Shaping a nanobody to a helical patch on a DUF2624 protein

A helical surface that mixes leucines and aromatic rings with charged and polar groups poses a double problem: a binder must cover the greasy parts without stranding the polar ones away from water. Our example is a DUF2624 domain-containing protein from Cerasibacillus. All structures and binding effects here are computed, and none is measured.

Target: MSEFLMELIKRRIKLITTEEILSYSKQYGFSISRPEAVAIMNYLKTTPIEALQSKKSLISNLEKLTTVATAKKAEKLLNQLIKTYGLDYLFKD

Starting nanobody: QVQLVESGGGLVQAGGSLRLSCAASGFLLFLADSAWYRQAPGKEREWVAAIDGVGGTTKYADSVKGRFTISRDNAKNTVYLQMNSLKPEDTAVYYCYVRLNRSYWGQGTQVTVSA

Folding the sequences together gives this model.
Amino acid sequence: MSEFLMELIKRRIKLITTEEILSYSKQYGFSISRPEAVAIMNYLKTTPIEALQSKKSLISNLEKLTTVATAKKAEKLLNQLIKTYGLDYLFKD
Amino acid sequence: QVQLVESGGGLVQAGGSLRLSCAASGFLLFLADSAWYRQAPGKEREWVAAIDGVGGTTKYADSVKGRFTISRDNAKNTVYLQMNSLKPEDTAVYYCYVRLNRSYWGQGTQVTVSA
Repeated sequence: MSEFLMELIKRRIKLITTEEILSYSKQYGFSISRPEAVAIMNYLKTTPIEALQSKKSLISNLEKLTTVATAKKAEKLLNQLIKTYGLDYLFKD
Repeated sequence: QVQLVESGGGLVQAGGSLRLSCAASGFLLFLADSAWYRQAPGKEREWVAAIDGVGGTTKYADSVKGRFTISRDNAKNTVYLQMNSLKPEDTAVYYCYVRLNRSYWGQGTQVTVSA
């Protein structure tokens, strides 16, 4: 099951666009620039899915691609979503 | 794990409206196509509507086209079925459905339309 869901996530990432990232960021109250959204898109598309299963790695890379403030806010949101939707089993850490 | 929980069913007069909700946990709805099915007593479960995971394209069974609208709120991880102009023949248990590595079904919510 987990392997199958990872394949679905991988396929979804291949279809992700800069516009989607900007849209989701606004929906969740982030103020990211278009260049930041492009960088995030490229990171998601070029990073092996196994590395994306690390919450620590996701937040660390988001900090590098954006700001410390954005990364802290994203970490709180990520933990909330994981708890709310029962997604713990998708992450290695 | 993967769980689908329907709500919003009930008793309504013919011509009335109901909105069903299906809250998902254990996965994100935009990863896969979602559908509603229904089953009346003594009948086989039948497809009602579907929404695709990526583009959000919707499809409907002929019997509900123009009356029912499927939609999804990705932020709430919830898929909806807006049911308008309800008829007694719409009476059924309505099930949320997702196909991942296998078929996942909710427990169902009863919709009863009285004449």

Numbering runs sequentially along each chain, not by an antibody scheme. Changes are always in the binder, and the baseline is the best design so far.

Round 1 changes CDR1: F to Y at position 27, F to A at 30 and L to F at 31. The starting design has no reliable pose, so the old contacts are unknown. With these changes, the complex is predicted to form less readily. The variant has no reliable pose either, so contacts offer no explanation.

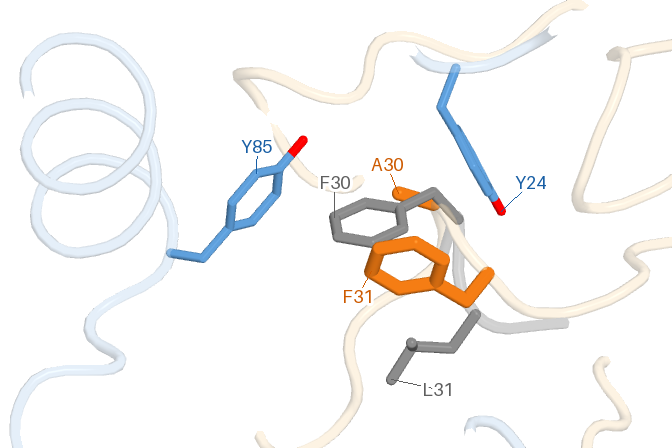
L to F at 31 and F to A at 30 near target Y24 and Y85, with the old binder laid onto the new pose (old side chains gray, new orange, target blue). Throughout, dashed lines are the polar contacts of just the one model drawn; the text counts only contacts that most of the models share.

Round 2 changes only L to Y at position 31. With the tyrosine in place, the binder appears in the model to underperform the baseline. Its placement stays uncertain, and the cause is unclear.

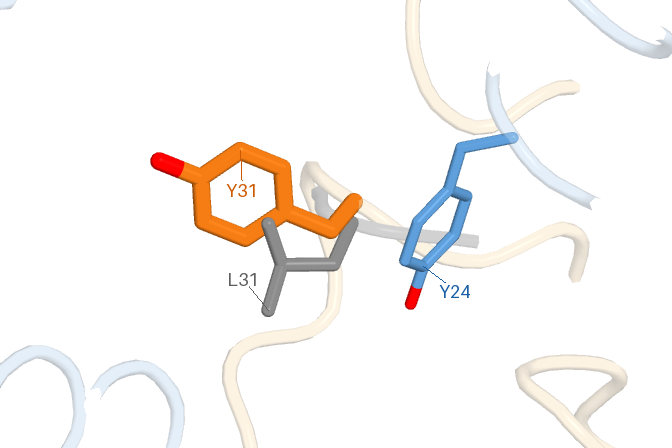
L to Y at 31 near target Y24, with the old binder laid onto the new pose.

Round 3 changes L to I at position 28 in CDR1, with L to Y at 100 and N to V at 101 in CDR3. The binder is expected to bind less tightly. Again there is no dependable pose to interpret, and the starting design remains the baseline.

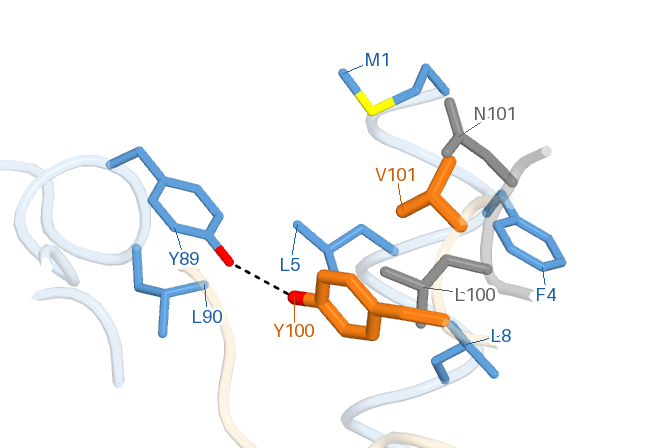
L to Y at 100 and N to V at 101 near target M1, F4 and L5.

Round 4 changes F to I at position 30, with G to P at 53 and V to S at 54 in CDR2, none with known contacts. Basically, this pushes predicted binding sharply upward, and all three carry forward. A clear pose emerges. I30 lies against target Y24, and its backbone hydrogen-bonds to target R12. P53 rests on R12, while S54 touches Y24 and bonds through its backbone to target Q27. Smaller side chains and a stiffer CDR2 may help the loops settle, but no single change can take the credit.

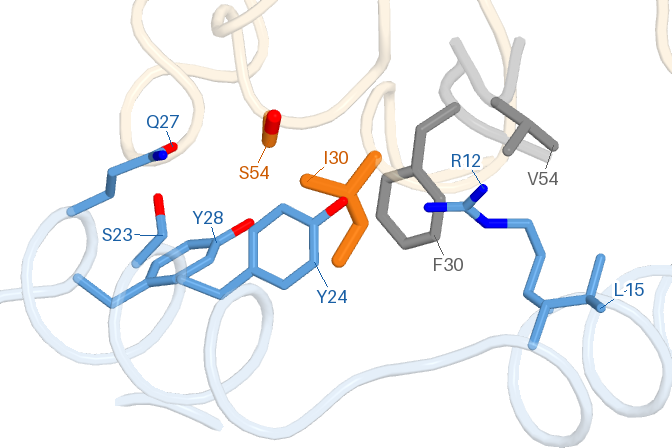
F to I at 30 and V to S at 54 near target R12, Y24 and Q27.

Round 5 changes G to N at position 26, P to T at 53 and N to D at 101. The backbone of G26 hydrogen-bonds to target Y85 and Y89, P53 rests on R12, and N101 contacts target M1 and F4. The computed result is much weaker binding. N26 and D101 keep those contacts, but T53 makes no lasting one. Binder F27 and L31 gain packing on target L5 and R12, while framework N74 loses target Q27 and Y28. The binder may have shifted, though the responsible change is unknown.

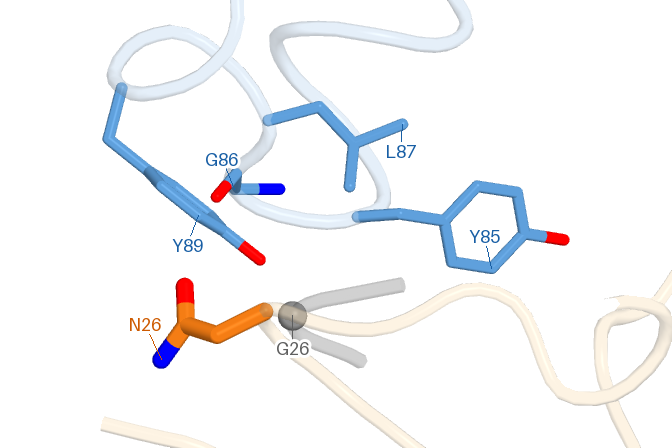
G to N at 26 near target Y85, G86, L87 and Y89.

Round 6 changes only N to R at position 101, which touches M1 and F4. According to the prediction, this variant binds far worse than the baseline. R101 retains F4 but loses M1. A long, charged side chain probably suits this nonpolar spot poorly.

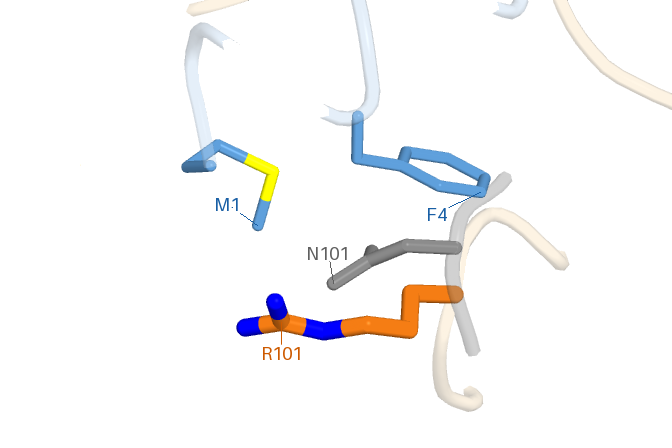
N to R at 101 near target M1 and F4.

Round 7 changes F to Y at position 27 and P to Q at 53. F27 only grazes target Y85 and L87, and P53 rests on R12. With both changes, the complex is predicted to form more readily, so this becomes the baseline. Y27 remains at the fringe, now also brushing target L5. Q53 keeps R12 and adds a hydrogen bond to Y24, and binder L100 gains packing on F4. Glutamine's longer reach may help, but this round cannot separate the changes.

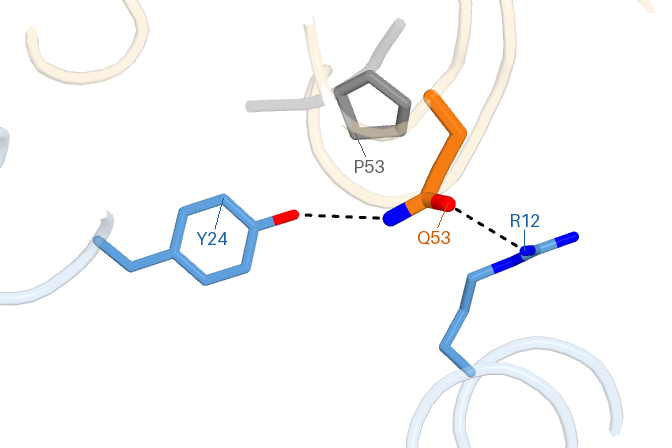
P to Q at 53 near target R12 and Y24.

Round 8 changes G to M at position 26 and N to I at 101. G26 bonds to Y85 and Y89, and N101 now touches just F4. With these in place, the modelled binder appears to fall far short of the baseline. It no longer has a dependable pose. Glycine permits close approach and unusual backbone angles, so methionine may crowd the loop, although isoleucine could also be responsible.

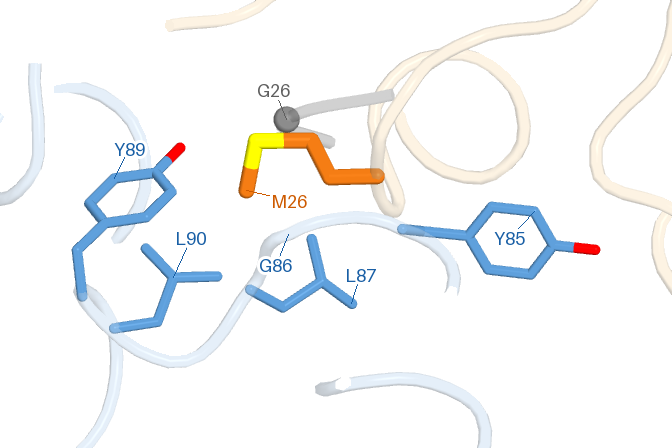
G to M at 26 near target Y85 and Y89, with the variant laid onto the earlier pose.

Round 9 changes G to N at position 26, the backbone link to Y85 and Y89, and L to V at 31, which packs against target I9. The binder is expected to bind much less tightly, and its pose becomes uncertain. Valine may be too short to reach I9. Asparagine preserved the backbone bonds in round 5, so it need not break them itself.

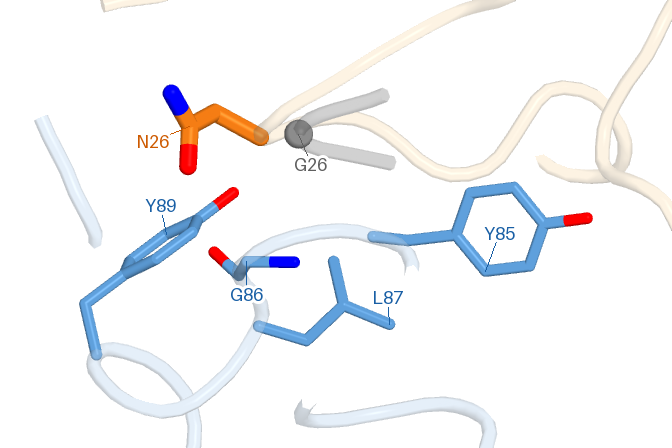
G to N at 26 near target Y85, L87 and Y89.

Round 10 changes Q to P at position 53, which contacts R12 and Y24, and N to R at 101, which contacts F4. Basically, the pair pushes predicted binding steeply downward. P53 keeps R12 but lacks the hydrogen bond to Y24, while R101 still meets F4. Given round 6, the arginine could explain much of the loss.

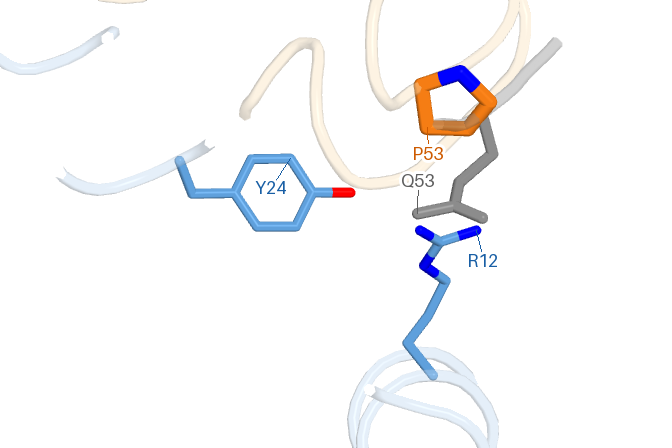
Q to P at 53 near target R12 and Y24.

Round 11 changes N to R at position 101 alone, beside F4, this time with Y27 and Q53 present. The computation gives much weaker binding. The F4 contact survives, so lost packing is not an evident cause. A poorly accommodated charge would fit both this round and round 6.

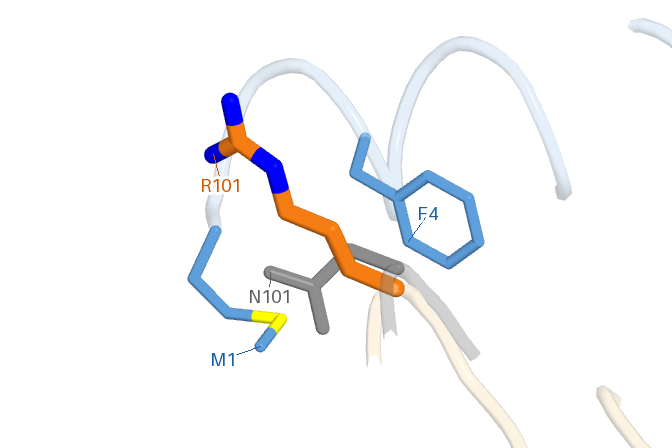
N to R at 101 beside target M1 and F4.

Round 12 changes Y to F at position 27, where the tyrosine brushes L5, Y85 and L87. According to the prediction, the variant binds far worse than the baseline. F27 grazes Y85, L87 and Y89. Such faint contacts do not explain the drop, but the hydroxyl is the only chemical difference, which suggests that Y27 contributed in round 7.

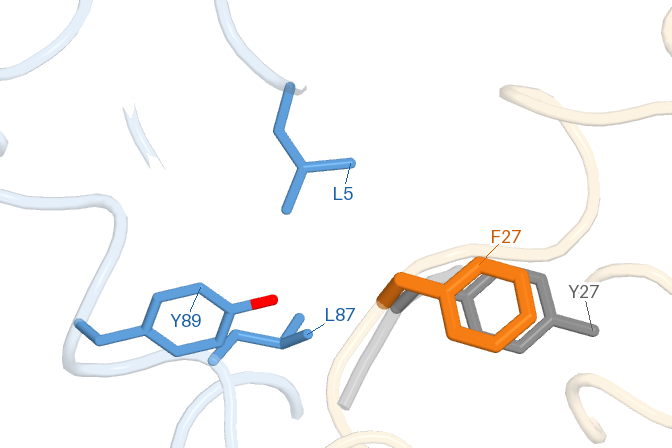
Y to F at 27 near target L5, L87 and Y89.

Round 13 changes L to W at position 31, S to M at 54 and L to M at 100. L31 packs against I9, S54 now only skims target E20 and Y24, and L100 lies on F4. With these changes, the complex is predicted to form far less readily. No reliable pose remains. Tryptophan may be too bulky beside I9, but either methionine could share the blame.

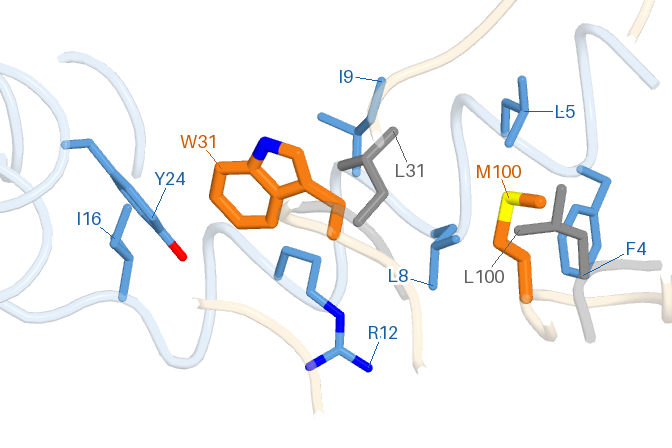
L to W at 31 and L to M at 100 near target F4, I9 and R12, with the variant laid onto the earlier pose.

Round 14 changes Y to L at position 27 and S to L at 54, both lightly touching the target, the first at L5, Y85 and L87 and the second at E20 and Y24. With the leucines in place, the modelled binder appears to trail the baseline badly, and its pose is unresolved. Each change removes a hydroxyl, and a greasy group may be unwelcome near the charged E20.

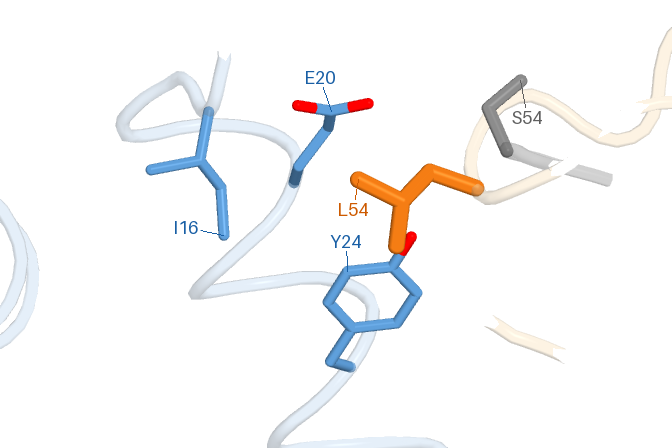
S to L at 54 near target E20 and Y24, with the variant laid onto the earlier pose.

Round 15 changes G to T at position 26, Y to W at 27 and L to I at 28. This stretch bonds to Y85 and Y89 through G26, grazes the target with Y27 and packs on L87 through L28. The binder is expected to bind much less tightly, and it cannot be placed with confidence. Threonine and isoleucine branch close to the backbone and may distort the loop, while tryptophan adds bulk. The round 7 design remains the baseline.

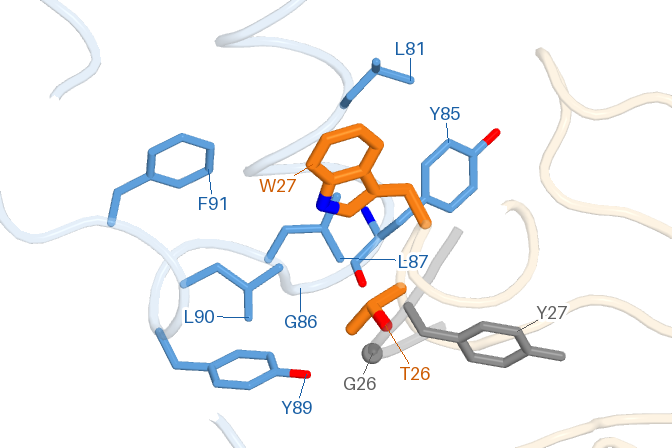
G to T at 26 and Y to W at 27 near target Y85, L87 and Y89, with the variant laid onto the earlier pose.

Round 16 changes Q to Y at position 53, which rests on R12 and hydrogen-bonds to Y24. Basically, this pushes predicted binding upward, and the change is kept. Y53 holds on to R12 without the bond to Y24, so that bond looks dispensable. An aromatic ring can lie along an arginine and attract its positive charge, which may account for the gain.

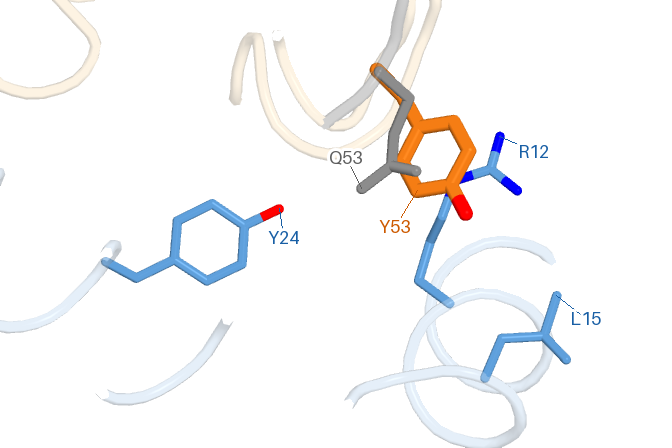
Q to Y at 53 near target R12, L15 and Y24.

The round 16 design is the best overall. It carries Y27, I30, Y53 and S54, has a confidently modelled interface, and is predicted to bind far better than the start.

Final nanobody: QVQLVESGGGLVQAGGSLRLSCAASGYLLILADSAWYRQAPGKEREWVAAIDYSGGTTKYADSVKGRFTISRDNAKNTVYLQMNSLKPEDTAVYYCYVRLNRSYWGQGTQVTVSA

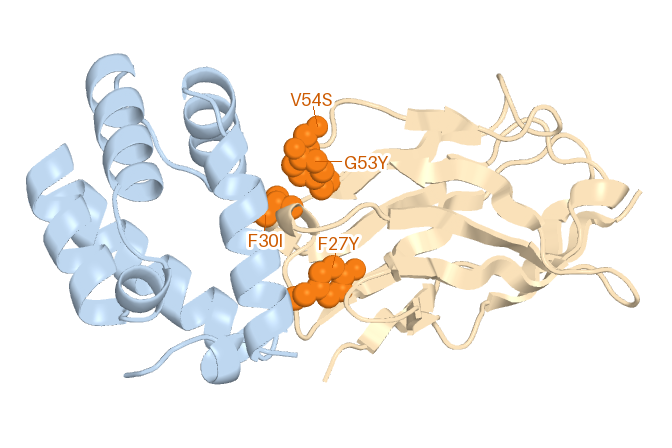
The final complex, with the target pale blue, the binder pale orange and side chains that differ from the start as orange spheres.

For this target, the predictions favor a binder whose CDR1 offers backbone hydrogen bonds from G26 to target Y85 and Y89, and medium-sized aliphatic side chains: L28 on target L87, I30 on Y24 and L31 on I9. Position 53 does best with tyrosine against target R12. In CDR3, L100, the neutral N101 and Y104 together cover target M1 and F4. The framework also takes part, with S25 and residues 75 to 77 meeting target Y85, and N74 meeting Q27 and Y28.

The predictions also favor tyrosine at 27 despite its slight contact, and argue most clearly against phenylalanine there and arginine at 101. Replacing G26, resizing L31 or making S54 large and greasy also looks unfavorable, though that evidence comes from combined changes or uncertain poses.